Side-chain substitutions in a nanobody against a PIN domain protein

The target was a PIN domain protein from Bacteroidota: MKQKVFADTNVMVDLLAHRVPFYEAAMRLFSLADRGECTIVVSALSFSTTAYLLERKLNYEDLSLVLRQFASIVEIASVDERTVRKSLSATSGFRDIEDAMQHYAALQTGCDAIVTRNVKDFTQADIPVYTPDEFLAKEV

The starting nanobody, numbered sequentially rather than by an antibody scheme, was: QLQLVESGGGLVQAGGSMRLSCAASGTGRVLIAGWHRQAPGKQRELVAKIFISSTEYDDSVKGRFTISRDNTKNTVYLQMNSLKVEDTAVYYCAASDSAFGKDVYWGQGTQVTVSS

This is the structural model for those sequences.
């Protein structure tokens, strides 16, 4: 069954920066989206963070091309005023503003789950949270 | 989409140097590339790989071979120094224009012969 899942920034970086040992699971996860077997959503903020991290290793042309290729296999959640205000709410329960923003972006785009290496950081999430390995184990 | 043509092979004496080139044409830009070799009667083996900015080498060639990429020419190189007779093989270029390695394209191979 096609699911719609939100991938947090670290999972995107694991793929695009080739972070061992996490790269393998990230590659398998995003391969599902490339094959049309699920929809993966990432935050628009994830592109800014990833670009910042990769610019130390890649020239502009390569960085731009890698990001364009990645953008072609994912849905990108916008960050608007509502996302920000929800994330700053006193009742959000998140300790990290970026995590709160990703959580609300996932909700706003109708994601069924969040995929992250740091499940502990999303204990306040309103939808299921999996590591990449946990999510892949549920998929056949 | 990529089409790959290797060049630079030939005969060289042991201890010598040689540079292989893999020119890519088509609609894509090389993002991942590798050199493989196949000696007579042996399986094809990965020799060197370049992924974006990182390189990996088979232990048998570390310190002697260097893989590099020229983005302006869409070309991948293998610089081979301190060549040994056991480096004799057909060398194949493989490359992808996907950062994920989705489609891998292969060249026709170039013969490298190292004489003692």
């Amino acid at each position: 069954m096609k699911q719609k899942v939100f991938a947090d920034t670290n999972v995107m970086v694991d793929l695009l920066a080739h972070r061992v040992p996490f790269y393998e699971a990230a590659m398998r996860l995003f391969s599902l989206a490339d094959r049309g077997e699920c929809t993966i959503v990432v935050s628009a903020l994830s592109f800014s963070t990833t670009a910042y991290l990769l610019e130390r290793k890649l020239n502009y042309e390569d960085l731009s091309l890698v990001l364009r290729q990645f953008a072609s296999i994912v849905e990108i959640a916008s960050v608007d005023e509502r996302t920000v205000r929800k994330s700053l709410s006193a009742t959000s329960g998140f300790r990290d503003i970026e995590d709160a923003m990703q959580h609300y972006a996932a909700l706003q785009t109708g994601c069924d789950a969040i995929v992250t290496r740091n499940v502990k950081d999303f204990t306040q999430a309103d939808i299921p949270v999996y590591t990449p390995d946990e999510f892949l184990a549920k998929e056949v | 989409q990529l089409q790959l043509v290797e060049s630079g092979g030939g005969l060289v004496q042991a201890g010598g140097s040689m540079r292989l080139s893999c020119a890519a044409s088509g609609t894509g830009r090389v993002l991942i590339a590798g050199w493989h070799r196949q000696a007579p009667g042996k399986q094809r083996e990965l020799v060197a790989k370049i992924f974006i900015s990182s390189t990996e080498y088979d232990d048998s060639v570390k310190g002697r071979f260097t893989i590099s990429r020229d983005n302006t020419k869409n070309t991948v190189y293998l610089q081979m120094n301190s060549l040994k007779v056991e480096d004799t093989a057909v060398y194949y270029c493989a490359a992808s224009d996907s950062a994920f390695g989705k489609d891998v394209y292969w060249g026709q191979g170039t013969q490298v012969t190292v004489s003692s």

All structures and binding effects were predicted from computer-generated interfaces, and none was measured.

In the first round, the CDR3 variant A99Y showed essentially no change in predicted affinity. Neither the starting nanobody nor the variant could be placed reliably on the target, so there were no contacts to interpret. The starting design remained the current lead.

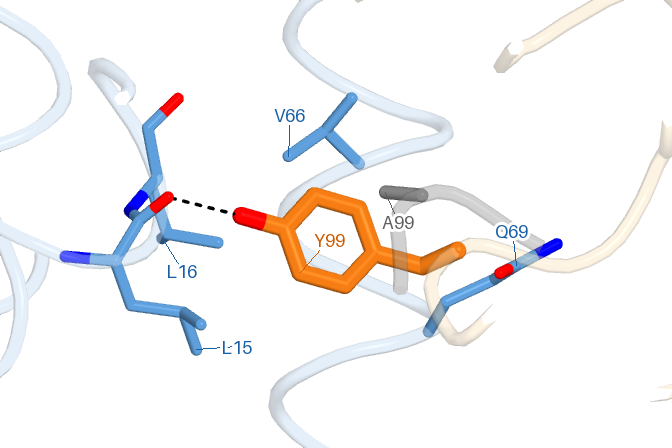
A99Y is shown near target L15, L16, V66 and Q69, with the old side chain gray, the new one orange and target residues blue. Dashes in these pictures mark polar contacts in a single prediction; a bond that most other predictions lack is treated as absent in the text.

In the second round, A99I was predicted to help binding greatly. The nanobody now took up a well-defined position, with I99 lying against target V66, Q69 and F70 and making a backbone hydrogen bond to Q69. Isoleucine probably fitted this largely hydrophobic helical surface in a way that neither the small alanine nor the bulky tyrosine could. This variant became the current lead.

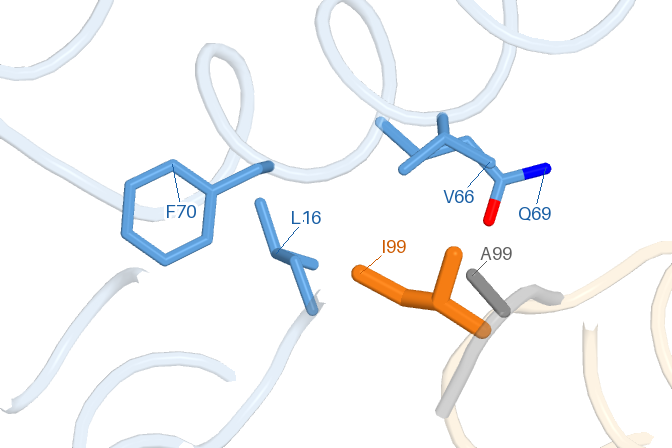
A99I is shown with target L16, V66, Q69 and F70.

With S53V, in CDR2, predicted binding rose sharply. Serine had touched only target K57, whereas valine also reached A17, L54 and L58, suggesting that a nonpolar side chain suited this patch better than a hydroxyl. Elsewhere, binder S54 gained a hydrogen bond to target H18, binder E56 settled against the same histidine, and binder I99 reached target L16. The substitution was carried forward.

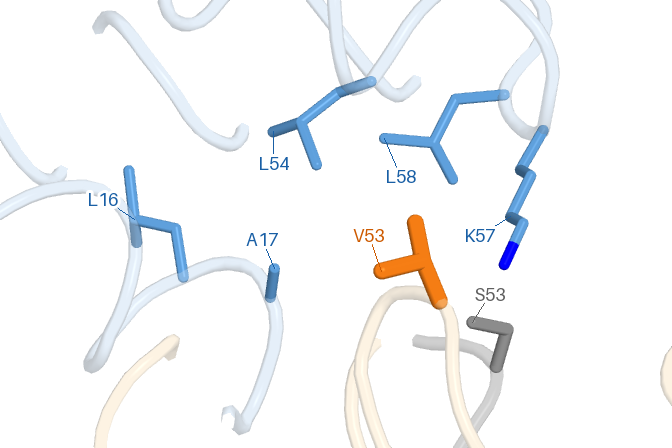
S53V is shown with target L16, A17, L54, K57 and L58.

Introducing I99N and F100S into CDR3 of the current lead greatly loosened its modelled grip. Binder F100 had rested against target L15, M27, F30, D34 and I73, extending the hydrophobic contact made by I99. With both positions polar, the nanobody no longer had a dependable placement. Loss of nonpolar surface was the likely cause, though the share of each substitution was unknown. Neither was kept.

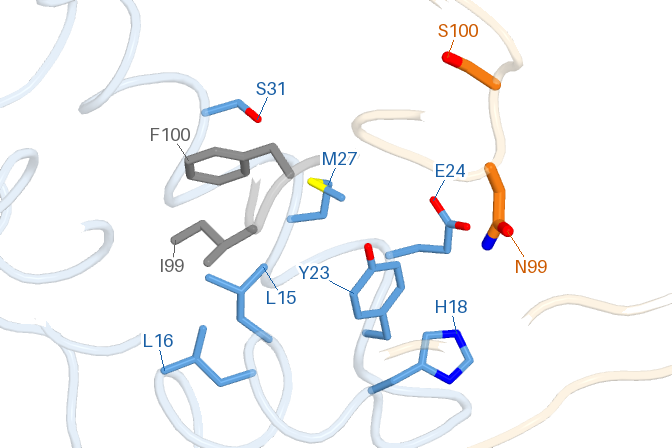
I99N and F100S are laid onto the earlier design's pose, near target L15, L16, Y23 and M27.

The next variant, F51I with I99D, showed a large loss in predicted affinity. In the current lead, F51 of CDR2 lay against target H18 and Y23, but the variant's binding position was too uncertain to assign contacts. Removing an aromatic ring and putting a charge among hydrophobic target residues could each have contributed, and the pair was dropped.

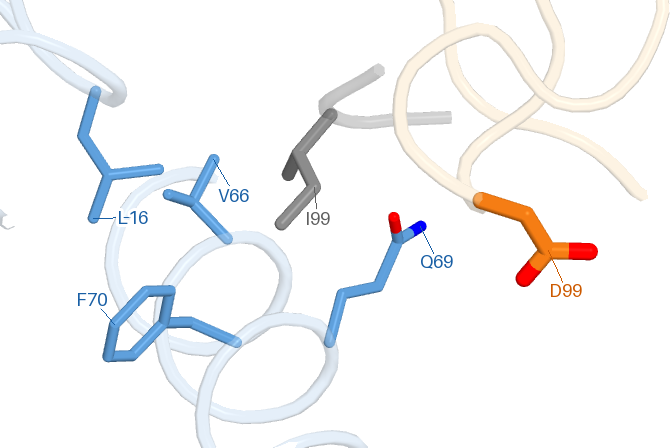
I99D is laid onto the earlier design's pose, near target L16, V66, Q69 and F70.

Together, L31I and I99T were predicted to hinder binding severely. In CDR1, I31 preserved the leucine's contacts with target L65 and V66. Binder T99 kept the backbone hydrogen bond to target Q69 and added another bond to it, but gave up the packing against L16, V66, Q69 and F70, while binder F100 parted from target D34. The contacts pointed to position 99, where polar bonding seemed a poor exchange for packing, although L31I was not tested alone. The current lead stood.

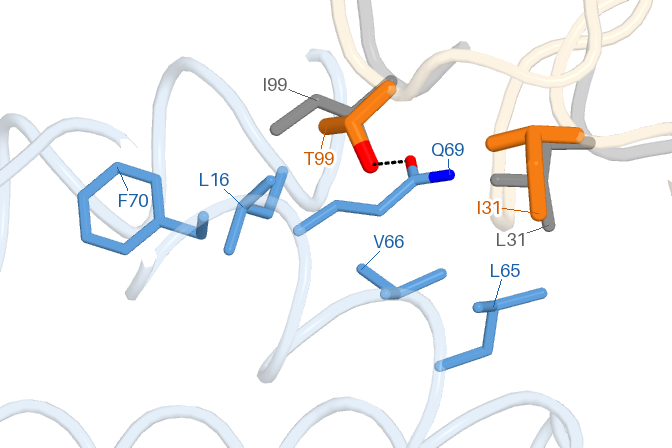
L31I and I99T are shown with target L16, L65, V66, Q69 and F70.

With L31A alone, predicted binding fell steeply. Alanine made no lasting contact where leucine had met target L65 and V66. Binder I99 also lost target L16, and new packing between binder S54 and target H18 did not compensate. Position 31 apparently needed enough length to reach the target helix, so leucine stayed.

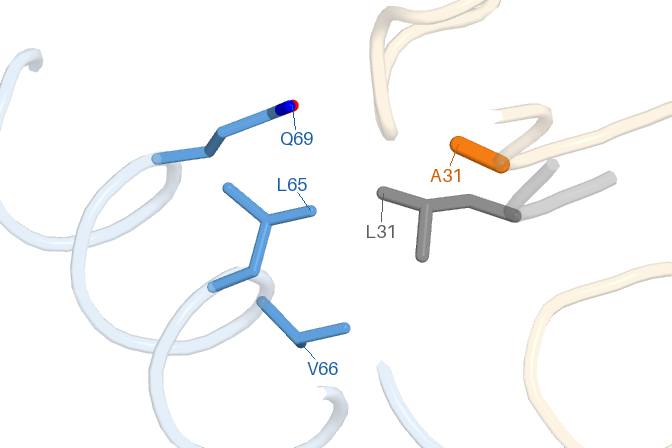
L31A is shown with target L65, V66 and Q69.

Placing E56G in CDR2 of the current lead loosened its computed hold. The glutamate had both hydrogen-bonded to and leaned on H18, in a target loop, whereas glycine had no steady partner. Binder S54 also lost its bond to H18, and binder I52 drew away from target L58 and V66. The glutamate may therefore have helped to seat CDR2 as a whole, and it was retained.

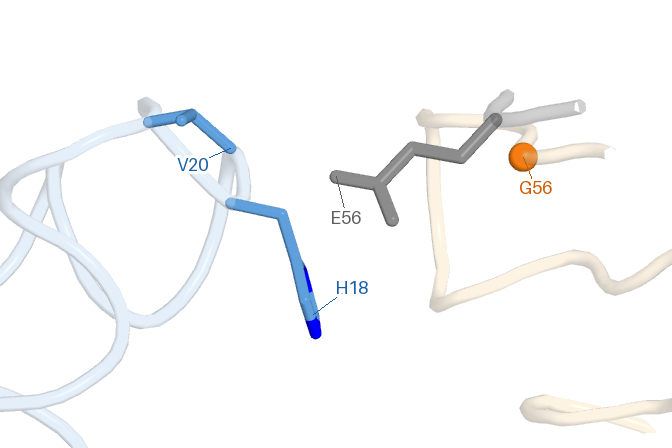
E56G is shown with target H18 and V20.

Variant I99L gave a large drop in predicted affinity. Leucine still met target L16, Q69 and F70 and kept the backbone hydrogen bond, but both it and binder L31 lost touch with target V66. Because leucine and isoleucine are isomers, shape seemed to matter beyond hydrophobicity, with isoleucine's branch near the backbone perhaps fitting better against V66. These modest contact changes only partly explained so large an effect. Isoleucine was kept.

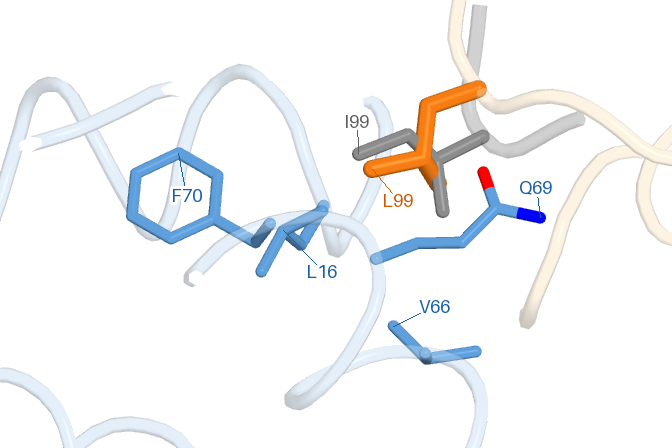
I99L is shown with target L16, V66, Q69 and F70.

In the tenth round, F51L hindered predicted binding. Leucine stayed against target H18 but lost Y23. Binder S54 also lost its hydrogen bond to H18, binder E56 its packing there, and binder I99 its contact with target L16. A flat aromatic ring probably spanned the histidine and tyrosine better than an aliphatic side chain. The current lead was unchanged.

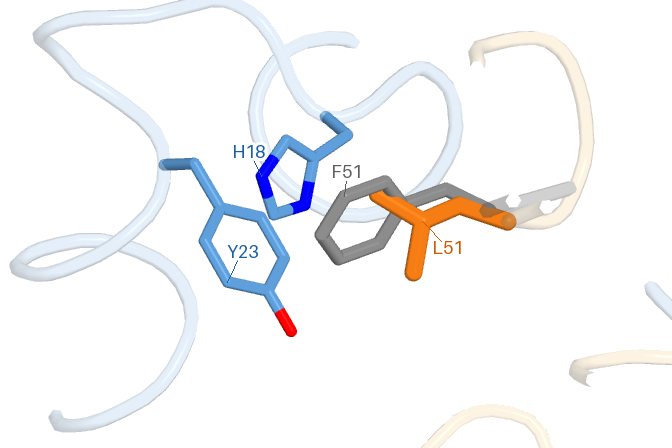
F51L is shown with target H18 and Y23.

With F51Y and F100L together, predicted binding went up. Binder Y51 preserved the ring contacts with target H18 and Y23 and added a hydrogen bond to H18. The smaller binder L100 still met target L15, F30 and D34, but no longer M27 or I73. The new hydrogen bond was a plausible source of the gain, yet neither substitution was isolated, so the credit belonged to the pair. Both entered the current lead.

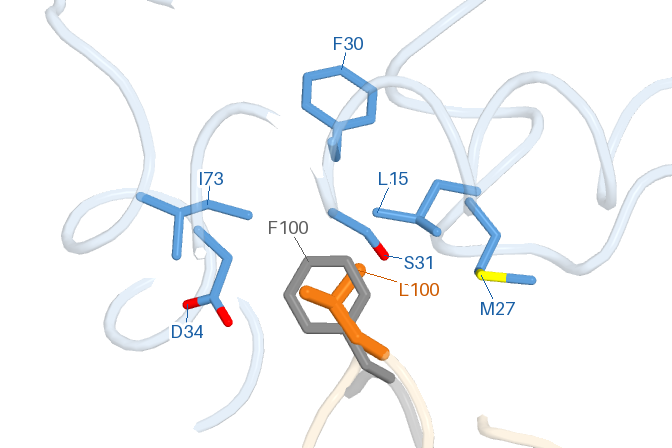
F100L is shown with target L15, M27, F30, S31, D34 and I73.

Adding S54R and I99N to the current lead greatly weakened its modelled grip. Binder R54 lay against target H18 and V20 but lacked the serine's hydrogen bond. Binder N99 touched target L16 and made backbone hydrogen bonds to Y23 and Q69, while losing the packing against V66, Q69 and F70. Binder Y51 also lost its bond to H18 and its contact with Y23, and binder I52 left L16. The result again suggested that position 99 was unsuited to polar residues, though the arginine may have shared the cost. Both were discarded.

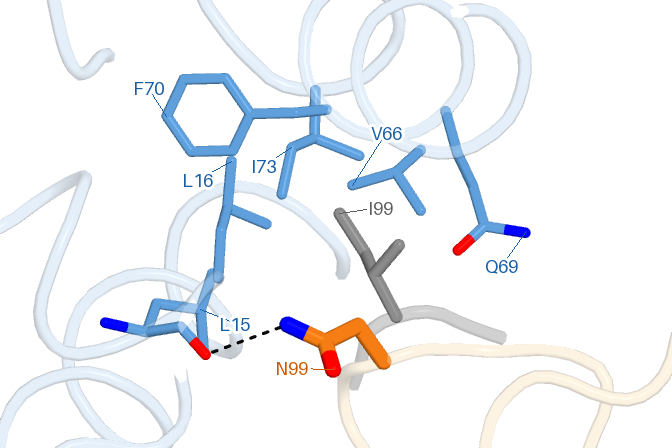
I99N is shown with target L15, L16, V66, Q69, F70 and I73.

Variant V53D showed a large loss in computed affinity. Aspartate formed a salt bridge with target K57 and still touched A17, but it lost L54 and L58. Packing also lapsed between binder I52 and target L16, and between binder E56 and target H18. The ion pair probably could not repay the lost hydrophobic contact and the cost of stripping water from a carboxylate. Valine stayed.

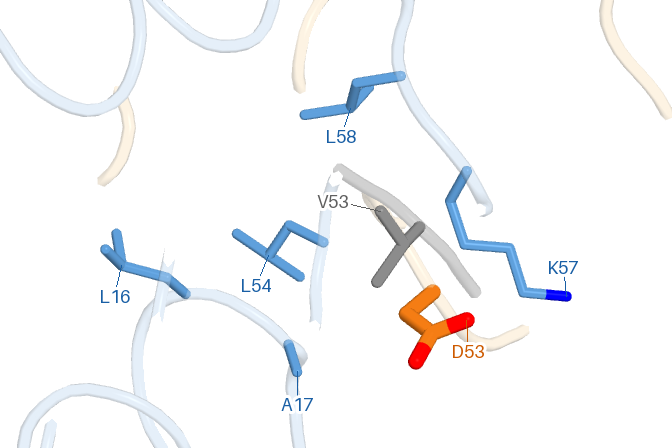
V53D is shown with target L16, A17, L54, K57 and L58.

Y51G combined with E56D was predicted to hinder binding greatly. Glycine removed the ring that had met target H18 and Y23, and aspartate, a methylene shorter than glutamate, no longer held H18. Binder S54 lost its bond to that histidine too, although binder I99 gained contact with target I73. Dismantling the cluster around H18 was the likely cause, without either substitution being singled out. The pair was not kept.

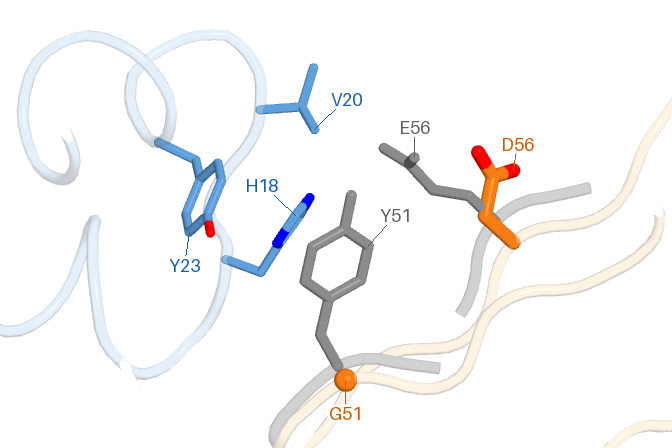
Y51G and E56D are shown with target H18, V20 and Y23.

With I32R in CDR1 and K102R in CDR3, predicted binding went down. Binder R32 hydrogen-bonded to target Y23, which isoleucine had only grazed. Binder R102 preserved the lysine's salt bridge with target D34, and binder L100 gained contact with target M27. These contacts did not explain the decline, and neither substitution was adopted.

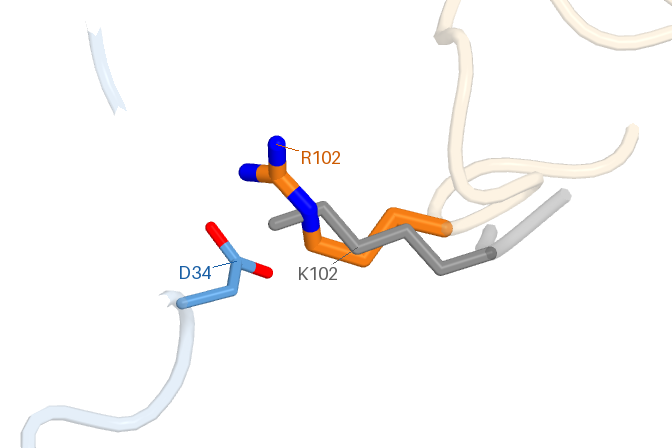
K102R is shown with target D34.

The best design overall carried F51Y, S53V, A99I and F100L. It had a confidently modelled interface and was predicted to bind far better than the starting nanobody. Its sequence was: QLQLVESGGGLVQAGGSMRLSCAASGTGRVLIAGWHRQAPGKQRELVAKIYIVSTEYDDSVKGRFTISRDNTKNTVYLQMNSLKVEDTAVYYCAASDSILGKDVYWGQGTQVTVSS

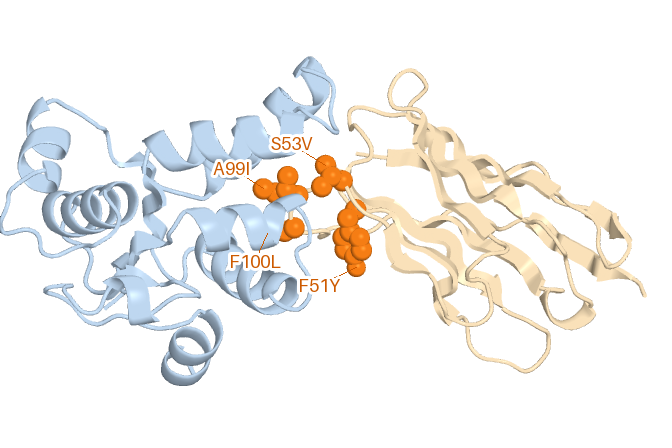
The whole final complex is shown with the target pale blue, the binder pale orange and the side chains that differ from the start as orange spheres.

The predictions favored closely fitting hydrophobic side chains at the heart of the interface: isoleucine at binder position 99 against target L16, V66, Q69 and F70, and valine at 53 against target A17, L54, K57 and L58. Binder I52 and L100 extended this packing, and leucine was much preferred to alanine at 31. Around target H18, they favored an aromatic ring at binder position 51, supported by hydrogen bonds from binder S54 and E56. In the final model, binder R29 and K102 formed salt bridges with target D62 and D34, respectively, while binder N71 hydrogen-bonded to D62 and binder D97 made a backbone hydrogen bond to target Q69.

The predictions argued against shortening binder residues 31, 51 or 56, putting aspartate at 53, or replacing I99 with a polar residue or even leucine. Variants that gained a hydrogen bond or salt bridge while giving up hydrophobic packing at 53 or 99 were consistently predicted to bind far less well.